# Side-chain changes in a minibinder for an Lrp/AsnC regulator

The target was an Lrp/AsnC family transcriptional regulator from the Stenosarchaea group, possibly a single domain of that protein.

Target sequence: MTVAYVLCVVSSGTEKETLDKLSQYDGVTDSFIVYGEYDIVLKIEVDSTDELRKFMTDVVRNIPAIERTTTLITI

Starting 74-residue minibinder: RAYPYEIRIRGVNARYVRARDVDGEAFLLLLMPLPDGGIMVAKKRVSEDVTPEEFLELAEELMEEAIEEVERSR

Computed backbone of the complex, before any changes:
Amino acid sequence: MTVAYVLCVVSSGTEKETLDKLSQYDGVTDSFIVYGEYDIVLKIEVDSTDELRKFMTDVVRNIPAIERTTTLITI
Amino acid sequence: RAYPYEIRIRGVNARYVRARDVDGEAFLLLLMPLPDGGIMVAKKRVSEDVTPEEFLELAEELMEEAIEEVERSR
């Protein structure tokens, strides 16, 4: 079990659409539009760090509105 | 197995967690719910050697900064 928070910066005006897309993926147990340095935070619960990495690769490749991400794995 | 901790400062609540990025650097992540239903998010790099007491102190400092940021945006 890997629990992680993925912090996303997205193109202006795409926050709701992007959140809706991200919330559909397996393993996203919470998703929020947030304030501060980032626009969206995902809480992700998956079986392994390899599954987390695959999610990030597939998500980034498929959602051009996401301009940058930071992945923080809880310890 | 991830369980955020909670802190309360001047009537404001927040959760904080210890985490690592993909390069193995340690971070404090703060999630502070706001009255409008939104969440203020902040993060700070921390030493791998930080004790639990030191981590709490850093979380309180980061929360104070986050509260000030919210107040400035009003």

The target's site comprised strand residues, including Tyr5, Leu7, Phe32, Val41 and Thr71 to Thr74, together with the loop from Val34 to Tyr38 and the terminal Ile75. The binder's second strand made backbone hydrogen bonds with target Ile73 and Ile75, its fourth did so with target Tyr35, and its third supplied nonpolar side chains.

All structures were computed, and every verdict on binding came from a prediction about the interface, not a measurement. Each trial changed binder residues in the baseline, the best design up to that point.

## Trial 1: Arg18 to Asn, Arg74 to Gln

Carrying Arg18 to Asn and Arg74 to Gln, the design was predicted to bind more strongly than the starting baseline. Asn18 kept arginine's backbone hydrogen bond and packing with target Ile75, while position 74 made no lasting contact in either form. The contacts did not explain the gain. Both changes were carried forward.

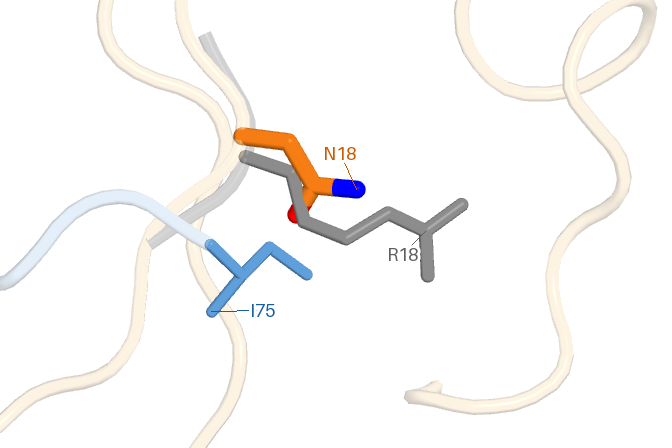
Arg18 to Asn beside target Ile75, with the old side chain gray, the new one orange and the target blue. Only one of the repeated predictions is pictured each time, with dashes for its possible hydrogen bonds; the discussion ignores those that don't recur across predictions.

## Trial 2: Asp36 to Tyr, Ile39 to Leu

In the modelled complex, Asp36 to Tyr with Ile39 to Leu greatly reduced affinity. Tyr36 gave up aspartate's hydrogen bond to target Tyr35, whereas Leu39 still lay against target Phe32 and Val34. Either the missing bond or leucine's different branching could have been responsible.

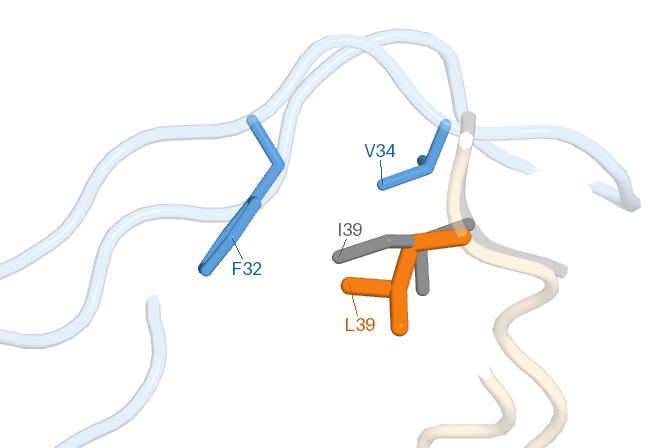
Ile39 to Leu beside target Phe32 and Val34.

## Trial 3: Pro4 to Met, Ile39 to Trp

For predicted binding, Pro4 to Met with Ile39 to Trp was very harmful. Met4 made fuller contact with target Tyr5, but Trp39 lost target Val34 while keeping Phe32. The broad indole may have fitted poorly where isoleucine had spanned both.

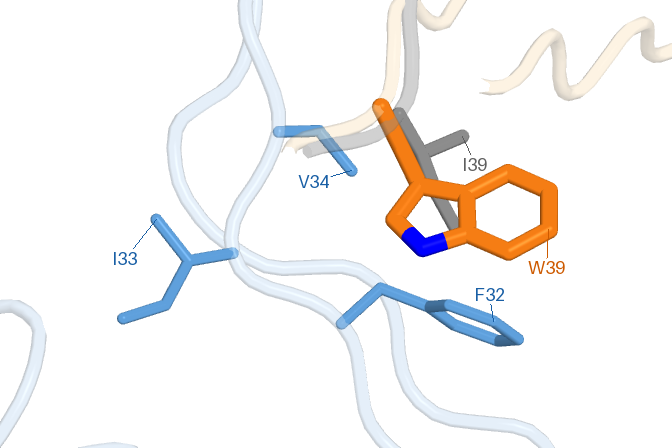
Ile39 to Trp with target Phe32, Ile33 and Val34.

## Trial 4: Ala19 to Leu, Val22 to Ser, Leu31 to Val

Ala19 to Leu, Val22 to Ser and Leu31 to Val were expected to make binding much looser than the baseline's. Leu19 reached beyond target Leu72 to Tyr5, Ile73 and Thr74, yet binder Val17 lost target Thr74 and binder Asn18 parted from target Ile75. Bulk at 19 may have pried the strand away, although Val31 also lost target Tyr5.

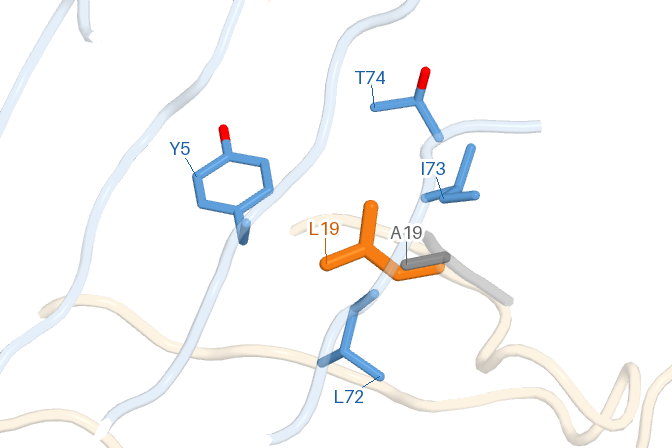
Ala19 to Leu among target Tyr5, Leu72, Ile73 and Thr74.

## Trial 5: Arg20 to Phe, Leu31 to Arg, Val41 to Ile

With Arg20 to Phe, Leu31 to Arg and Val41 to Ile, the binder was predicted to be far weaker than the baseline. Positions 20 and 41 kept their partners, but Arg31 traded target Tyr5 for Phe32, and binder Asn18 lost its backbone bond to target Ile75. Placing a charge on a largely nonpolar surface was one plausible cost.

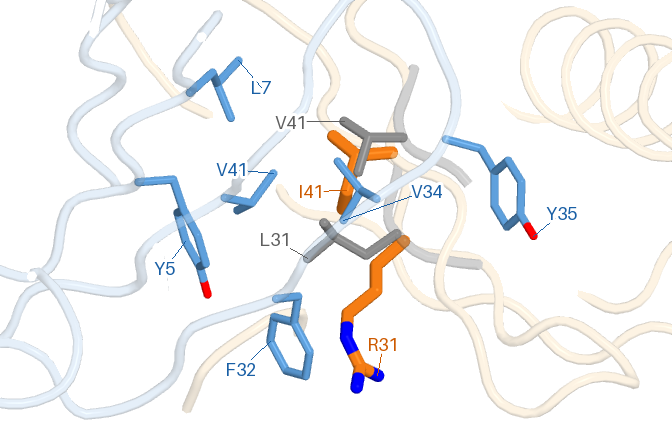
Val41 to Ile and Leu31 to Arg near target Tyr5, Phe32, Val34 and Val41.

## Trial 6: Arg20 to Phe, Val22 to Gln, Leu34 to Phe

The combination of Arg20 to Phe, Val22 to Gln and Leu34 to Phe lowered computed affinity. Phe34 lost leucine's contact with target Tyr35. Although positions 20 and 22 touched the same residues as before, binder Val17 and Asn18 let go of target Thr74 and Ile75, respectively, suggesting disturbance at both edges of the site.

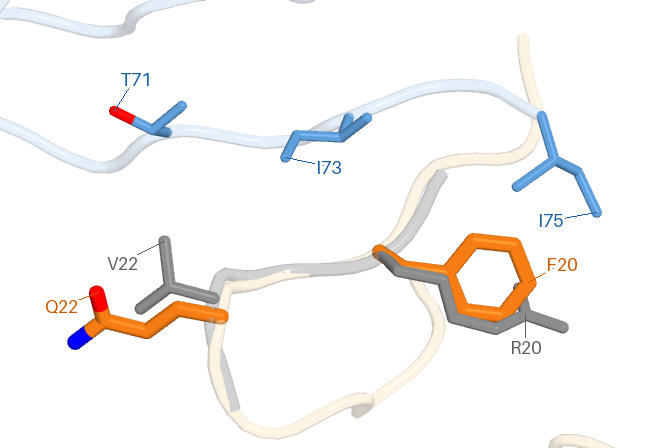
Arg20 to Phe and Val22 to Gln with target Thr71, Ile73 and Ile75.

## Trial 7: Asn18 to Lys, Leu29 to Gln

Asn18 to Lys with Leu29 to Gln was highly detrimental to modelled binding. Lys18 still held target Ile75, but Gln29 lost target Leu7, retaining Tyr5 and Leu72. Binder Leu31 also left target Tyr5, and binder Lys43 lost its salt bridge to target Glu37. A polar amide probably suited this hydrophobic patch poorly.

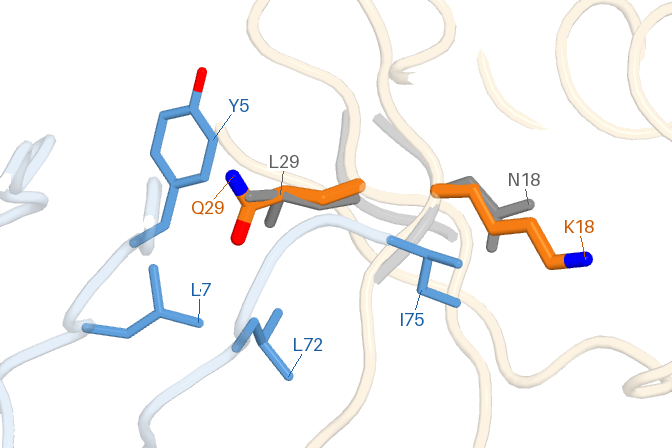
Leu29 to Gln and Asn18 to Lys with target Tyr5, Leu7, Leu72 and Ile75.

## Trial 8: Arg20 to Tyr, Asp36 to Thr

Arg20 to Tyr and Asp36 to Thr were predicted to loosen binding. Tyr20 added packing against target Ile73, and binder Ala2 reached target Thr74, but Thr36 did not reproduce the hydrogen bond to target Tyr35. That bond may have been worth more than the added packing.

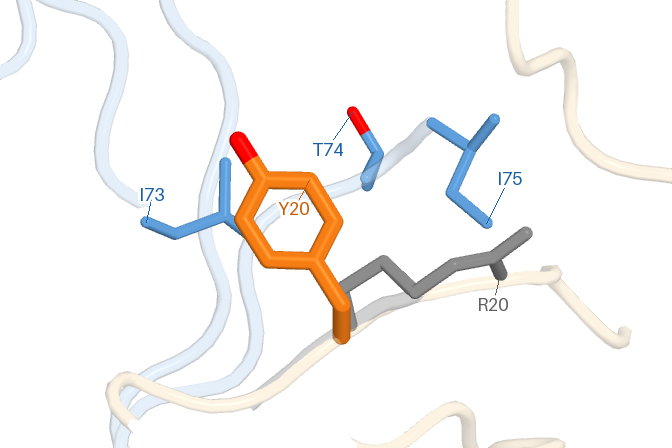
Arg20 to Tyr beside target Ile73, Thr74 and Ile75.

## Trial 9: Ala19 to Leu, Val22 to Ile, Phe27 to Ile

Bearing Ala19 to Leu, Val22 to Ile and Phe27 to Ile, the design was expected to bind much more weakly. Positions 22 and 27 kept their partners, while Leu19 again spread its contacts. Binder Asn18 lost its backbone bond, and binder Val17 and Leu29 lost target Thr74 and Leu72, respectively. As in trial 4, this suggested crowding at 19.

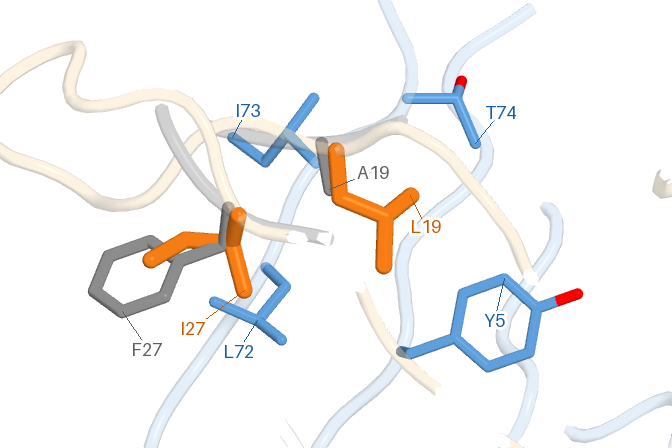
Ala19 to Leu and Phe27 to Ile with target Tyr5 and Leu72 to Thr74.

## Trial 10: Arg20 to Leu, Val41 to Ala

In the computed complex, Arg20 to Leu with Val41 to Ala reduced affinity. Leu20 preserved arginine's contacts, but Ala41, while still touching target Val34, fell short of the target's own Val41. Binder Leu31 switched to that residue from target Tyr5, perhaps compensating incompletely for a cavity.

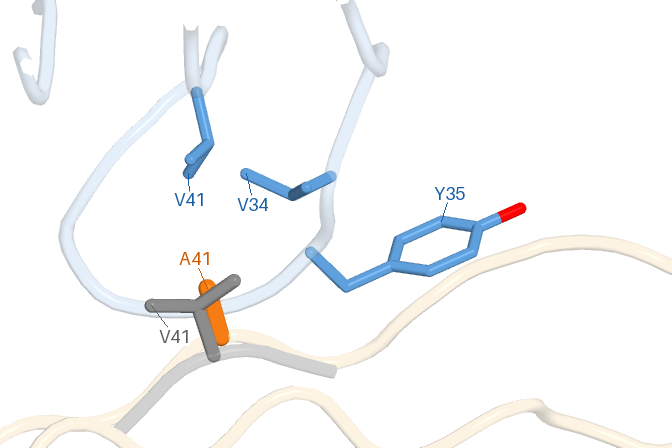
Binder Val41 to Ala facing target Val34, Tyr35 and Val41.

## Trial 11: Arg20 to Tyr, Val22 to Ser, Phe27 to Tyr

For predicted binding, Arg20 to Tyr, Val22 to Ser and Phe27 to Tyr were together harmful. Tyr20 gained packing against target Ile73, Ser22 still grazed target Thr71, and Tyr27 stayed on target Leu72. These contacts left the decline unexplained.

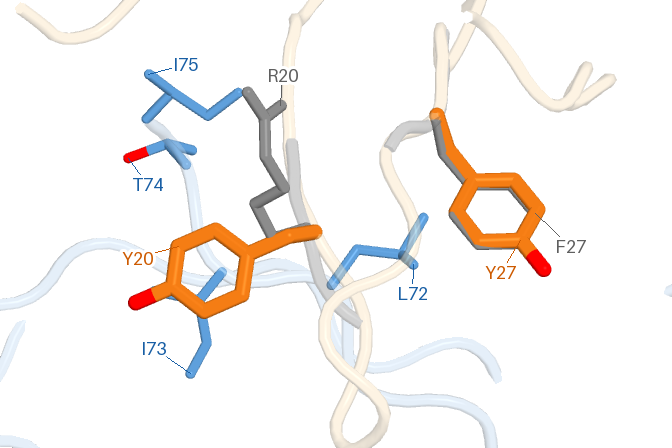
Arg20 to Tyr and Phe27 to Tyr along target Leu72 to Ile75.

## Trial 12: Pro4 to Leu, Asn18 to Asp, Phe27 to Ile

Pro4 to Leu, Asn18 to Asp and Phe27 to Ile made modelled binding far looser. Ile27 kept target Leu72, but Leu4 lost a light touch on target Tyr5, and Asp18 lost the backbone bond to target Ile75. Binder Lys43 also lost its polar links to target Glu37 and Tyr38. Aspartate may have been repelled by the carboxylate ending the target chain.

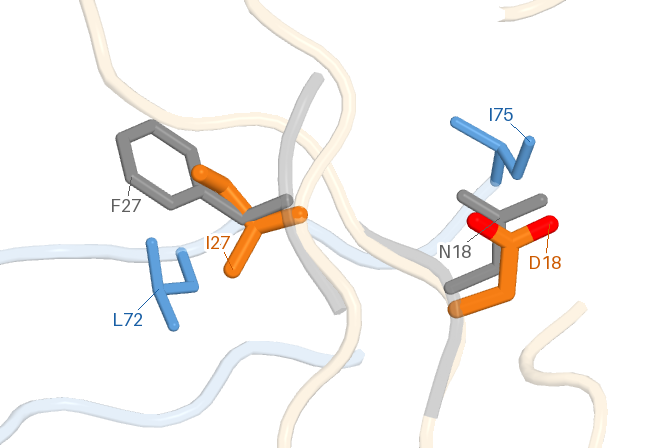
Asn18 to Asp and Phe27 to Ile with target Leu72 and Ile75.

## Trial 13: Asp21 to Val, Ile39 to Leu

Carrying Asp21 to Val and Ile39 to Leu, the binder was predicted to be much weaker. Position 21 still only brushed the target, Leu39 kept isoleucine's partners, and binder Val22 gained target Ile73. No lost contact accounted for the result, but a second large decline with Leu39 hinted that shape mattered there.

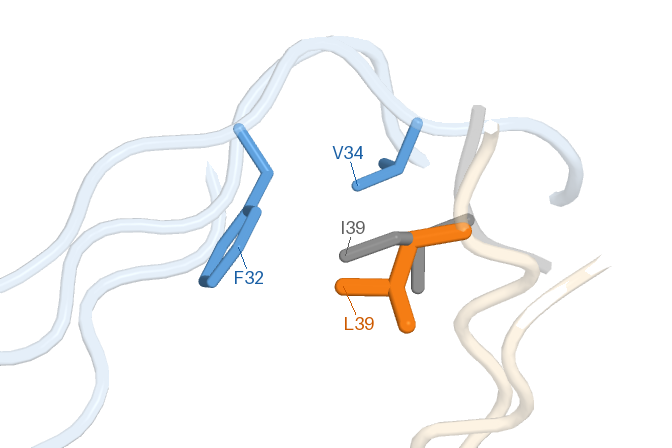
Ile39 to Leu against target Phe32 and Val34.

## Trial 14: Arg1 to Lys, Arg20 to Tyr, Ile39 to Glu

The variant with Arg1 to Lys, Arg20 to Tyr and Ile39 to Glu had sharply reduced computed affinity. Lys1 grazed target Ile75 and Tyr20 again leaned on target Ile73, but Glu39 lost target Val34. Holding a carboxylate against target Phe32 probably carried a desolvation cost.

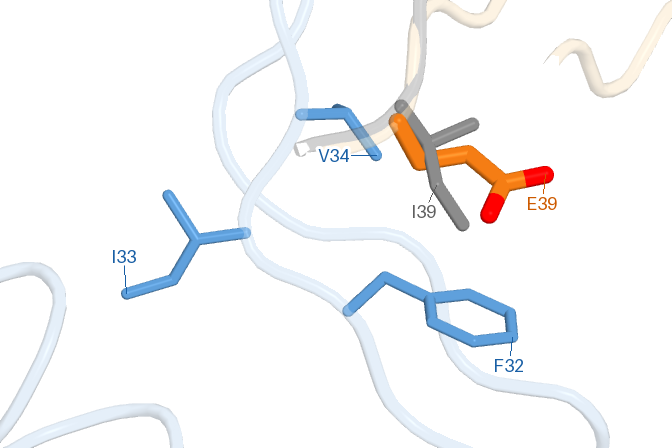
Ile39 to Glu with target Phe32, Ile33 and Val34.

## Trial 15: Asn18 to Leu, Val22 to Glu, Met40 to Tyr

For predicted binding, Asn18 to Leu, Val22 to Glu and Met40 to Tyr were beneficial. Leu18 kept the backbone bond and offered target Ile75 a nonpolar partner, Glu22 settled against target Thr71, and Tyr40 covered target Gly36 as well as Tyr35. The added packing apparently outweighed that lost between binder Lys43 and target Tyr38, though no single change could be credited. All three entered the baseline.

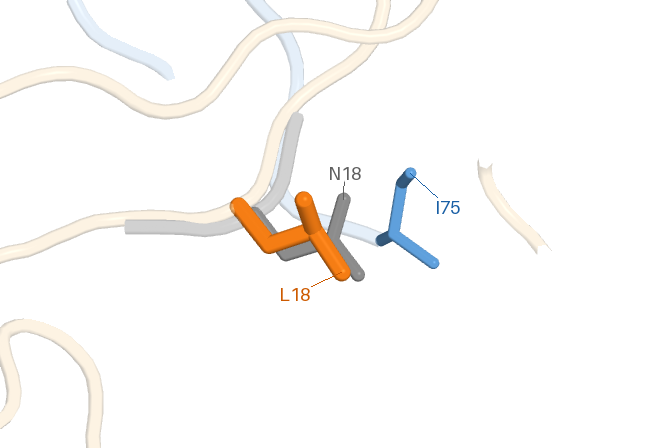
Asn18 to Leu beside target Ile75.

## Trial 16: Arg20 to Met, Leu31 to Tyr, Val41 to Lys

Arg20 to Met, Leu31 to Tyr and Val41 to Lys were expected to make binding far looser than the new baseline's. The binder could not be placed reliably, so its contacts were unknown. Position 41 had rested on target Val34 and Val41, where burying lysine's charge would presumably have been costly.

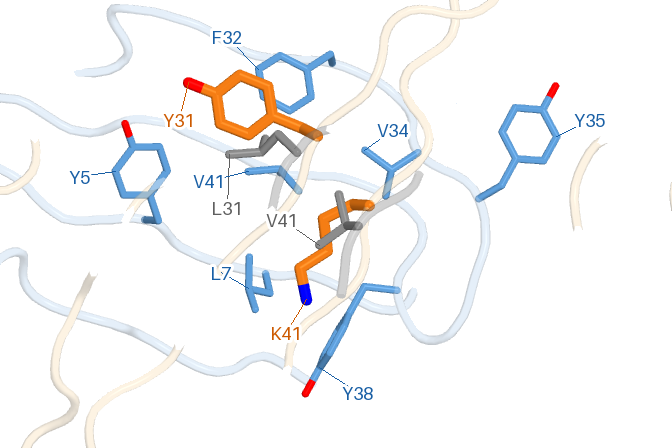
Val41 to Lys and Leu31 to Tyr with target residues including Val34, Tyr35 and Val41.

## Trial 17: Arg1 to Phe, Leu18 to Ile, Ala19 to Tyr

With Arg1 to Phe, Leu18 to Ile and Ala19 to Tyr, the design was predicted to bind far more weakly. Again, no trustworthy arrangement of the complex emerged. Ala19 had sat against target Leu72 between backbone-bonded neighbors, and a tyrosine there might have obstructed strand pairing.

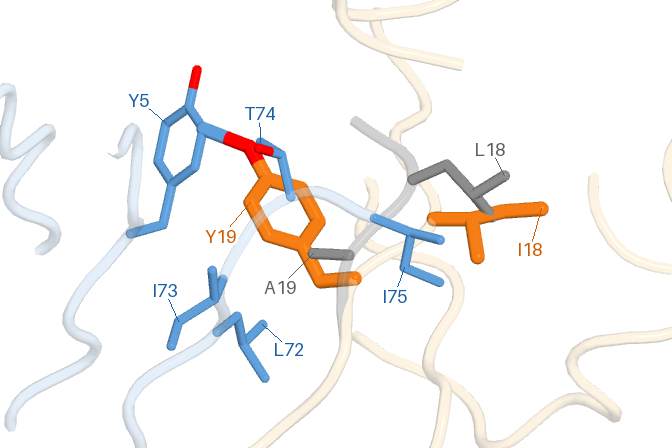
Ala19 to Tyr and Leu18 to Ile with target Tyr5 and Leu72 to Ile75.

## Trial 18: Ile39 to Leu, Lys43 to Tyr

In the modelled complex, Ile39 to Leu with Lys43 to Tyr greatly lowered affinity. Tyr43 kept a hydrogen bond to target Tyr38 and pressed against it, Leu7 and Leu72, but forfeited the salt bridge to target Glu37. Binder Leu29 meanwhile lost target Leu7. Leu39, despite unchanged partners, may also have contributed.

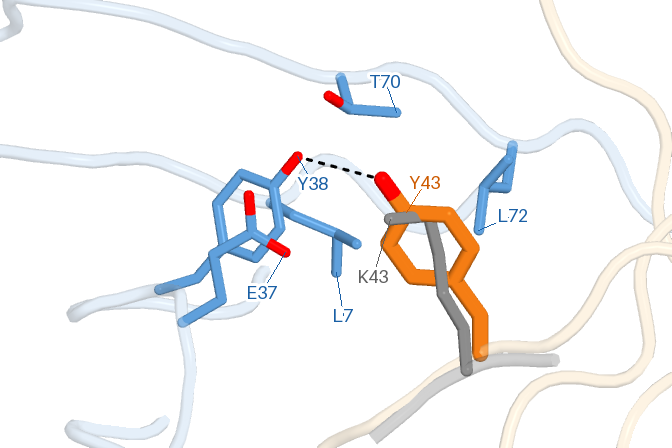
Lys43 to Tyr among target Leu7, Glu37, Tyr38 and Leu72.

## Trial 19: Ala19 to Val, Leu29 to Phe

Ala19 to Val with Leu29 to Phe harmed predicted binding. Val19 added target Ile73 and Thr74, and Phe29 added target Val41, while binder Lys43 gained target Leu72 but lost its salt bridge. The larger side chains may have overfilled the interface.

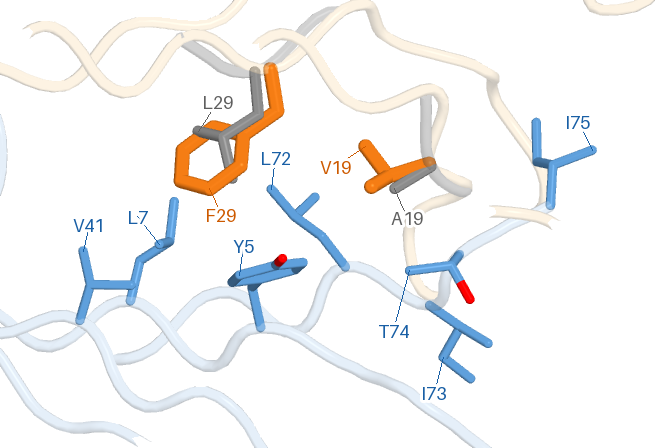
Leu29 to Phe and Ala19 to Val with target Tyr5, Leu7, Val41 and Leu72 to Ile75.

## The resulting design: Arg18 to Leu, Val22 to Glu, Met40 to Tyr, Arg74 to Gln

The design from trial 15 was the best overall. Its interface was modelled with confidence, and its predicted binding was far better than the starting design's.

Final sequence: RAYPYEIRIRGVNARYVLARDEDGEAFLLLLMPLPDGGIYVAKKRVSEDVTPEEFLELAEELMEEAIEEVERSQ

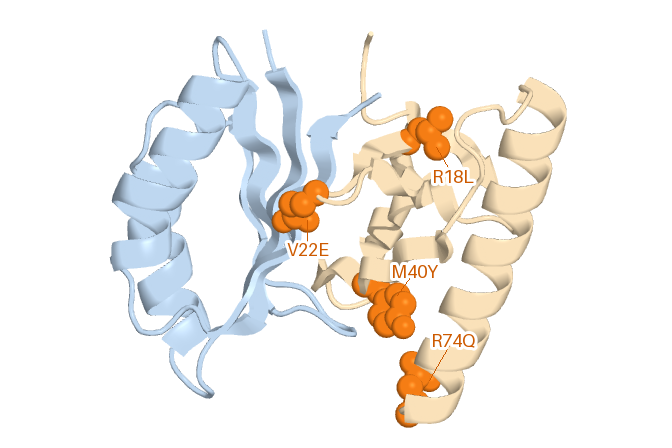
The final complex, with the target pale blue, the binder pale orange and side chains differing from the start as orange spheres.

## What the predictions favored

Because changes always came in groups, preferences at single positions remained inferences. The predictions favored backbone pairing at both edges of the site: binder positions 18 and 20 with target Ile75 and Ile73, and binder positions 39 and 41 with target Tyr35. They also favored closely fitted aliphatic side chains, with binder Val17 on target Tyr5 and Thr74, a small Ala19 on target Leu72, Leu29 on target Tyr5, Leu7 and Leu72, and the β-branched Ile39 and Val41 around target Val34.

Around this core, the preferred binder used Leu34, Tyr40 and a hydrogen-bonding Asp36 to engage target Tyr35, and a positive Lys43 to meet target Glu37 and Tyr38. Its Leu18 and Arg20 rested on target Ile75, and its Glu22 on target Thr71.

The changes to avoid, by these predictions, were added bulk at binder position 19, polar or charged groups at 29, 31, 39 or 41, and replacement of Arg20, Asp36 or Ile39, the last even by leucine. Extra packing was generally unfavorable when it cost a backbone hydrogen bond or the salt bridge.